# Reading a nanobody interface through its side chains

The target is a STAS/SEC14 domain-containing protein from Cystobacterineae.

Target sequence: MAGQPLYTSDHIDIRHEADEGWLYVDWKGYQSVEMVKAGCEEMLRQLTRLGLAKVLNDNTHVTGIWVGAAAWLASSWFPRMRNAGMRHFAWIQSPARLSYVSATTTVQQMDPEMAVLFDDAEAARAWLRAQP

Starting nanobody, numbered sequentially rather than by an antibody scheme: QWQLVESGGGLVQAGGSLRLSCTASGFTFSIYIIGWYRQTAGNEREWVAFIFRDGSTVYADSVKGRFTISRDNAKNTVYLQMNSLKPEDTAVYYCAAFAFRGGVFRAYWGQGTPVTVSS

Modelled complex:
Amino acid sequence: MAGQPLYTSDHIDIRHEADEGWLYVDWKGYQSVEMVKAGCEEMLRQLTRLGLAKVLNDNTHVTGIWVGAAAWLASSWFPRMRNAGMRHFAWIQSPARLSYVSATTTVQQMDPEMAVLFDDAEAARAWLRAQP
Amino acid sequence: QWQLVESGGGLVQAGGSLRLSCTASGFTFSIYIIGWYRQTAGNEREWVAFIFRDGSTVYADSVKGRFTISRDNAKNTVYLQMNSLKPEDTAVYYCAAFAFRGGVFRAYWGQGTPVTVSS
Repeated sequence: MAGQPLYTSDHIDIRHEADEGWLYVDWKGYQSVEMVKAGCEEMLRQLTRLGLAKVLNDNTHVTGIWVGAAAWLASSWFPRMRNAGMRHFAWIQSPARLSYVSATTTVQQMDPEMAVLFDDAEAARAWLRAQP
Repeated sequence: QWQLVESGGGLVQAGGSLRLSCTASGFTFSIYIIGWYRQTAGNEREWVAFIFRDGSTVYADSVKGRFTISRDNAKNTVYLQMNSLKPEDTAVYYCAAFAFRGGVFRAYWGQGTPVTVSS
């Protein structure tokens, strides 16, 4: 899927998939708590700059345990994304077990409507397209 | 109607052991990932252990080597064996079941069973 690159680094790539109208976020490999926080701040910056309401967050290739970030994500970062205009967050879950635990723990600490977890990329994309 | 019911909590001295059970009814237990979380007052639920459909397990660092999760799909039951208990293990322990159904995340929770570890 082609998209306009917005940010490229060793641990996260962010693209604007303009045809779909969303921010696509590809997290790459091992993620520590600090790497998660840094990547999330960049997501907020790009979402704010572009005024987008939809995020497709892809953890397909994520490894590591970052469950220590769960409270910060749920109580600080996700509310800040909402305040910046985010309305729909589709989260493609990592198949790596410890990263699965980290994402699952995060969503259990917030409103169920804040983010929707998927185990299939095409299901996540179809759901996100269907949102207003 | 589905439910998850935890049991086996109680008061135990530091260094002691408890075995928690979580029994499911009203759904196909074998397709779920089952986990234990724990919670102290004023704090978020803390992940403790997961057991996956294939029987593989993962543990939080704070309990690794002391706690063992296991499942018996024929009995719709998951166990948490807690050994070498410490006062910081004091919490309400919750059983949870998770699955993706039709691509959608589903989570089911028990009512919790309190565990108190005295020094």

All structures and binding effects described here are computed predictions, not measurements.

## 1. What does F52P + A107V do?

The calculation strongly disfavors this candidate, so the starting design remains the parent. In the parent, CDR2 residue Phe52 rests against the target's Arg97 and Tyr100, while Ala107 in CDR3 only grazes target Gln108. The candidate cannot be placed reliably. Proline removes an aromatic ring and constrains the backbone, a plausible cause, though the valine may contribute.

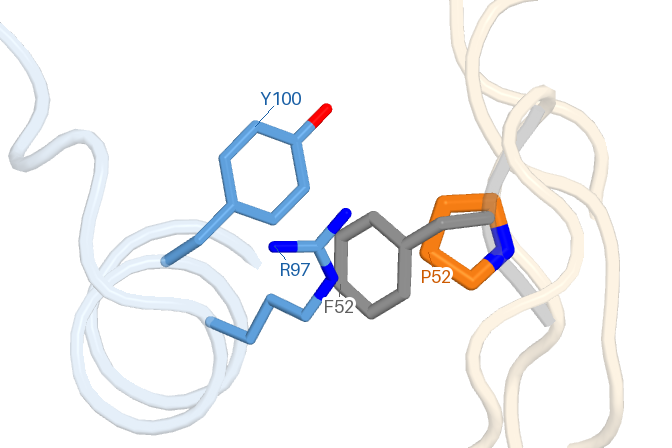
F52P laid onto the parent's pose, with the old side chain gray, the new one orange, and target Arg97 and Tyr100 blue. Each close-up shows one of several predicted models, with close polar atoms joined by dashes; the text follows the consensus of the predictions, so the two can differ.

## 2. How does F50W + F105T fare?

It is heavily disfavored. The parent's Phe50, in CDR2, touches target Tyr100, Val101 and Thr104, and its Phe105, in CDR3, meets target Thr104 and Leu117. No dependable complex emerges after the edits. Tryptophan may crowd the target helix, or threonine may leave nonpolar surface uncovered.

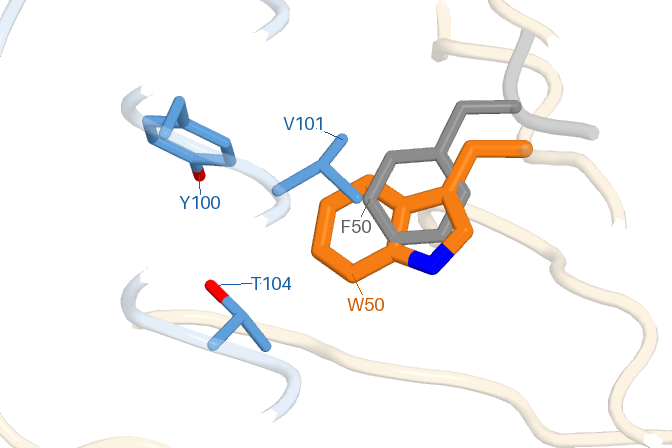
F50W beside target Tyr100, Val101 and Thr104.

## 3. What comes of R101E + F105L?

This CDR3 pair is favored and becomes the parent. Binder Leu105 keeps the phenylalanine's contacts with target Thr104 and Leu117 and adds a backbone hydrogen bond to Leu117. Nearby, binder Gly103 gains a backbone bond to target Asp119, and binder Val104 meets target Val116.

The smaller leucine may let CDR3 settle along the target's strand. Binder position 101 makes no lasting contact as arginine or glutamate, but the charge reversal could also matter.

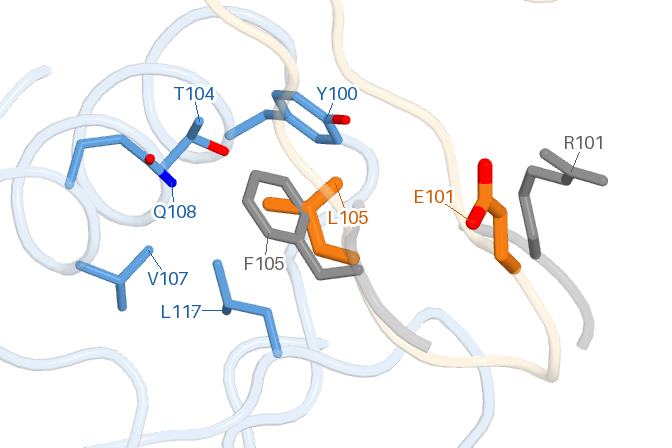
F105L + R101E with target Tyr100, Thr104, Gln108 and Leu117.

## 4. Where does F52P + F100L land?

Far below the parent: the calculation sharply disfavors it. The parent's Phe100, in CDR3, nestles among target Gln93, Tyr100, Leu117, Phe118 and Asp119, and its Phe52 touches the same tyrosine. The candidate's placement is uncertain, perhaps because neither replacement offers a broad, flat ring.

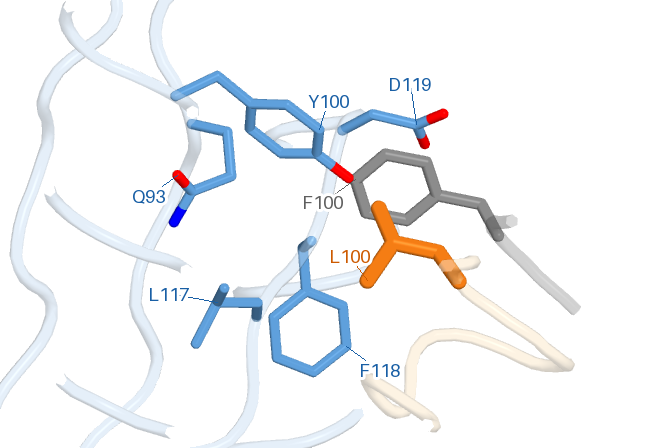
F100L among target Gln93, Tyr100, Leu117, Phe118 and Asp119.

## 5. What happens with F50T + G103H?

The calculation is about indifferent, and the parent stays. Binder Thr50 reaches only target Val101, giving up Tyr100 and Thr104. In CDR3, His103 keeps glycine's backbone bond to target Asp119, adds another hydrogen bond to it, and touches target Asp120 and Ala123. Framework hydrogen bonds to target Thr105 and Gln108 disappear. Gains and losses may simply cancel.

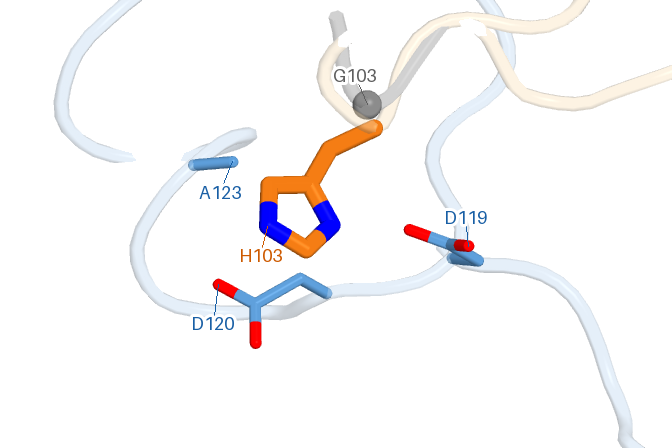
G103H near target Asp119, Asp120 and Ala123.

## 6. How does F100P + A107D compare?

The pair is disfavored by a wide margin. Proline removes the binder ring that bridges target Tyr100 and Phe118, and aspartate puts a charge where alanine brushed target Gln108. Either could be costly, but there is no trustworthy arrangement from which to read new contacts.

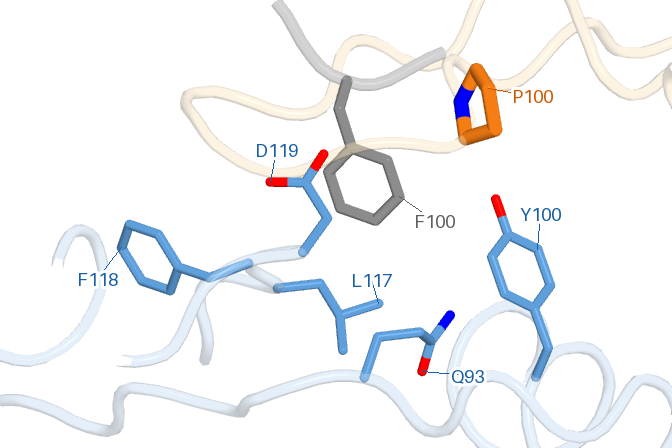
F100P laid onto the parent's pose, with target Gln93, Tyr100 and Phe118.

## 7. What does F50Y + F52W change?

This candidate is strongly disfavored. Both CDR2 positions stay aromatic, yet the nanobody finds no convincing position on the target. The parent's two phenylalanines share target Tyr100 and may leave little room for an added hydroxyl and a larger ring.

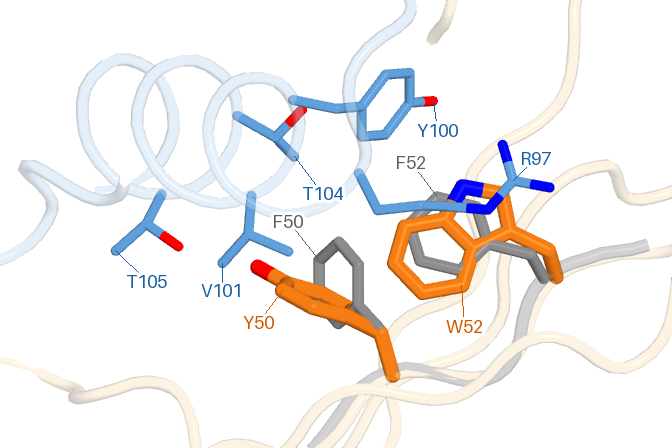
F50Y + F52W laid onto the parent's pose, with target Arg97, Tyr100 and Val101.

## 8. What about D54G + F100A?

The calculation heavily disfavors it. Glycine removes the CDR2 carboxylate that forms a salt bridge with target Arg97, while alanine trims binder Phe100 to a methyl group. The resulting complex is too uncertain to interpret, and the lost charge pair and lost packing are both reasonable suspects.

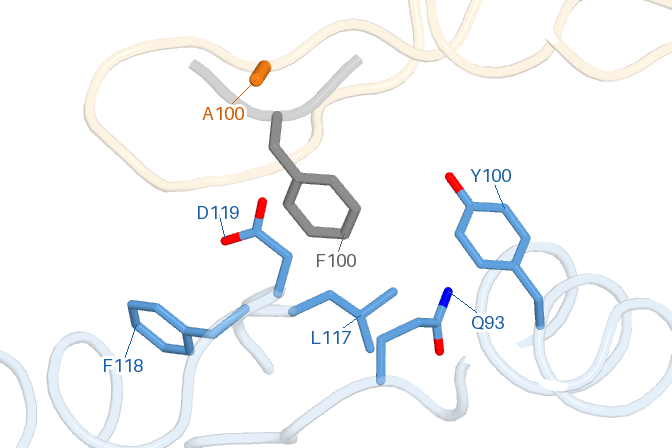
F100A laid onto the parent's pose, with target Gln93, Tyr100 and Phe118.

## 9. How does F52A + V58A turn out?

It is sharply disfavored. In the parent, Phe52 covers target Arg97 and Tyr100, and its CDR2 neighbor Val58 leans on target Leu98. Two alanines are probably too short to cover this stretch of helix, though no reliable placement is available to confirm that.

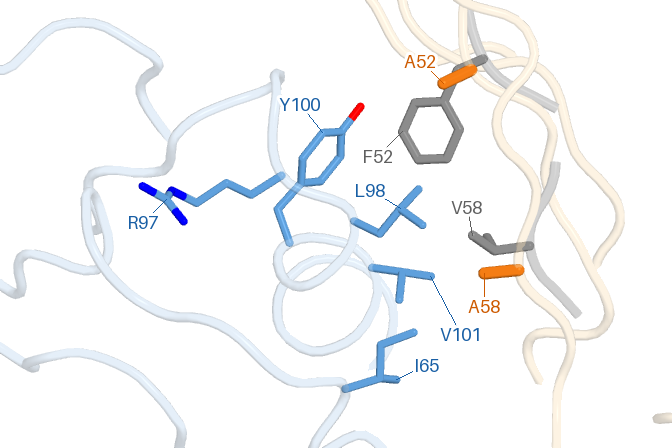
F52A + V58A facing target Arg97, Leu98 and Tyr100.

## 10. What follows from I33D + V104R?

The calculation strongly favors this candidate, making it the parent. In CDR1, Ile33 simply lay against target Tyr100. Asp33 keeps that contact and adds a hydrogen bond, as suits a carboxylate beside a tyrosine hydroxyl. Binder Arg104 touches target Val116 and Phe118, just as valine did.

The framework contacts shift too: Arg45 gains a hydrogen bond to target Gln108, Tyr37 loses one to target Thr105, and Glu44 moves from target Gln109 to Ala71. The new tyrosine bond is an appealing explanation, but neither edit is tested alone.

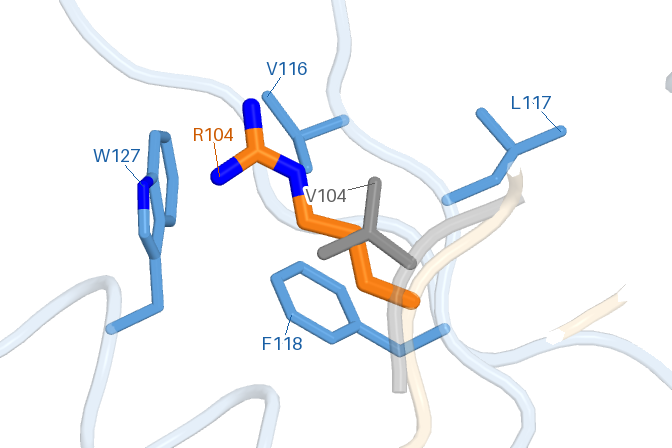
V104R beside target Val116, Leu117, Phe118 and Trp127.

## 11. Where does F98L + L105Y stand?

This CDR3 pair is disfavored by a large margin. Binder Phe98 sat against target Thr104, whereas Leu98 only skims the helix. Binder Tyr105 preserves leucine's contacts with target Leu117 and also reaches Thr104, but binder Arg45 loses its bond to target Gln108. Looser packing at 98 or extra bulk at 105 could be responsible.

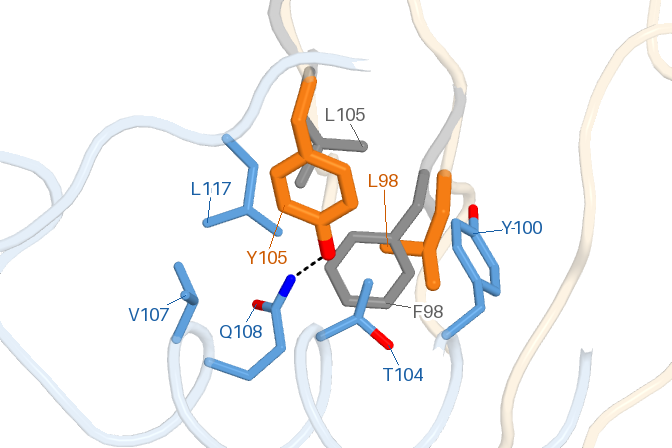
F98L + L105Y with target Tyr100, Thr104, Gln108 and Leu117.

## 12. What is the effect of F52L + G103P?

The candidate is heavily disfavored. Binder Leu52 touches target Leu98 instead of Arg97 and Tyr100, and binder Ser56 loses its hydrogen bond to that arginine. Binder Pro103 retains the backbone bond to target Asp119 and adds contact with Ala123. The lost contacts point toward position 52, although proline could also strain CDR3.

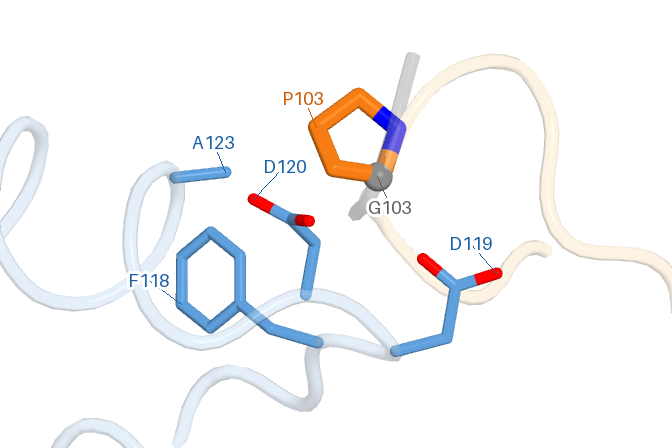
G103P near target Phe118, Asp119, Asp120 and Ala123.

## 13. How does F50E + V58N do?

The calculation strongly disfavors it. Binder Glu50 still touches target Val101 but loses phenylalanine's contact with Tyr100, and binder Asn58 takes valine's place against target Leu98. Both edits put polar groups against nonpolar side chains, where they probably shed water with little compensation.

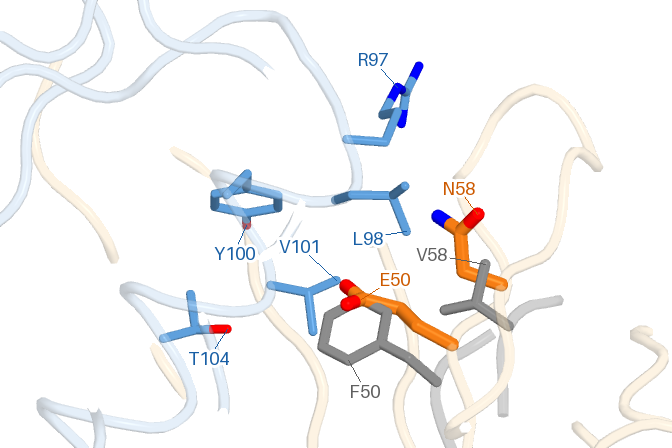
F50E + V58N facing target Leu98, Tyr100 and Val101.

## 14. What does F52D + F100G bring?

It is sharply disfavored. Binder Asp52 trades ring packing for a salt bridge with target Arg97. Binder Gly100 gives up target Gln93, Tyr100 and Phe118 and scarcely reaches Asp119. The binder's Asp33 also loses its hold on target Tyr100. One new charge pair apparently cannot repay so much lost contact.

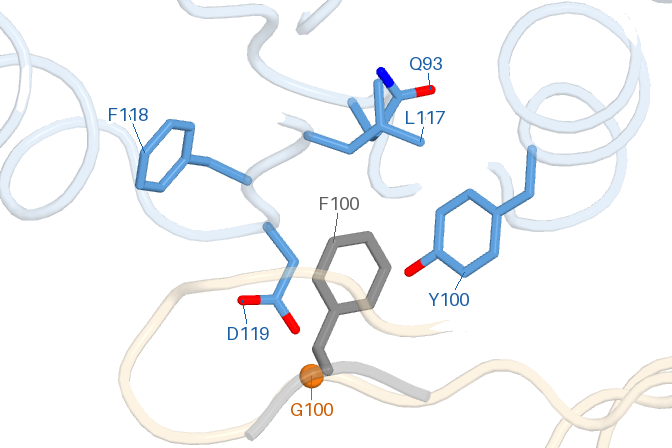
F100G among target Gln93, Tyr100, Phe118 and Asp119.

## 15. How does S30R + R104V fare?

The pair is favored and is carried forward. Binder position 30, in CDR1, has no persistent target contact as serine or arginine. The restored binder Val104 meets target Val116 and Phe118, as arginine did. The contacts do not explain this gain.

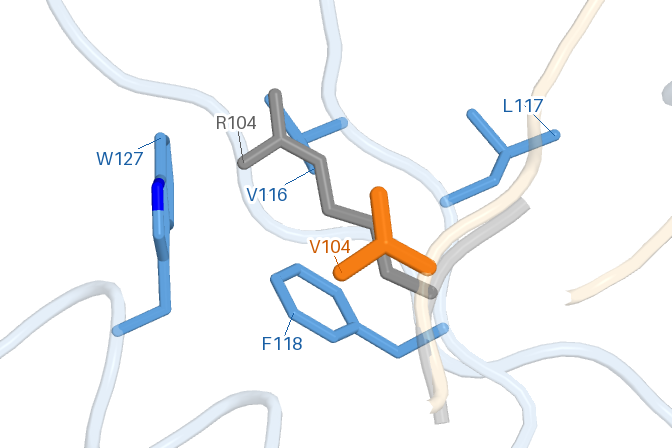
R104V beside target Val116, Leu117, Phe118 and Trp127.

## What this target wants from a binder

Candidate 15 is the best design overall. It carries S30R + I33D + R101E + F105L relative to the start, over which the calculation strongly favors it.

Final sequence: QWQLVESGGGLVQAGGSLRLSCTASGFTFRIYDIGWYRQTAGNEREWVAFIFRDGSTVYADSVKGRFTISRDNAKNTVYLQMNSLKPEDTAVYYCAAFAFEGGVLRAYWGQGTPVTVSS

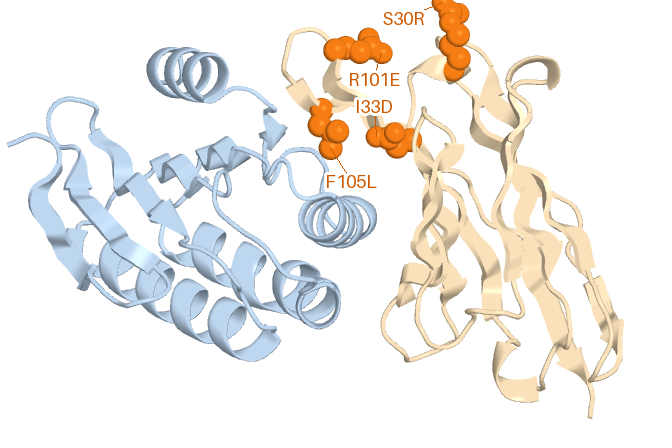
The final complex, with the target pale blue, the binder pale orange, and side chains that differ from the start as orange spheres.

The predictions favor a binder that surrounds target Tyr100 with phenylalanines at 50, 52 and 100 and offers it a hydrogen bond from Asp33. Along the same helix, binder Asp54 and Ser56 provide polar partners for target Arg97, while nonpolar Val58 and Phe98 cover target Leu98 and Thr104. Framework Tyr37, Arg45 and Trp47 extend the interface.

At the target's strand, the favored designs pair CDR3 backbone at 103 and 105 with target Asp119 and Leu117, with leucine at 105 and a side chain at 104 that covers target Val116 and Phe118.

The predictions argue against replacing binder Phe52 or Phe100, since every candidate that does so is strongly disfavored. They also discourage shrinking Phe98, a smaller or polar residue at 58, and a larger or charged one at 50, although threonine there is tolerated alongside His103. Because the edits come in pairs, these preferences are inferences about individual positions.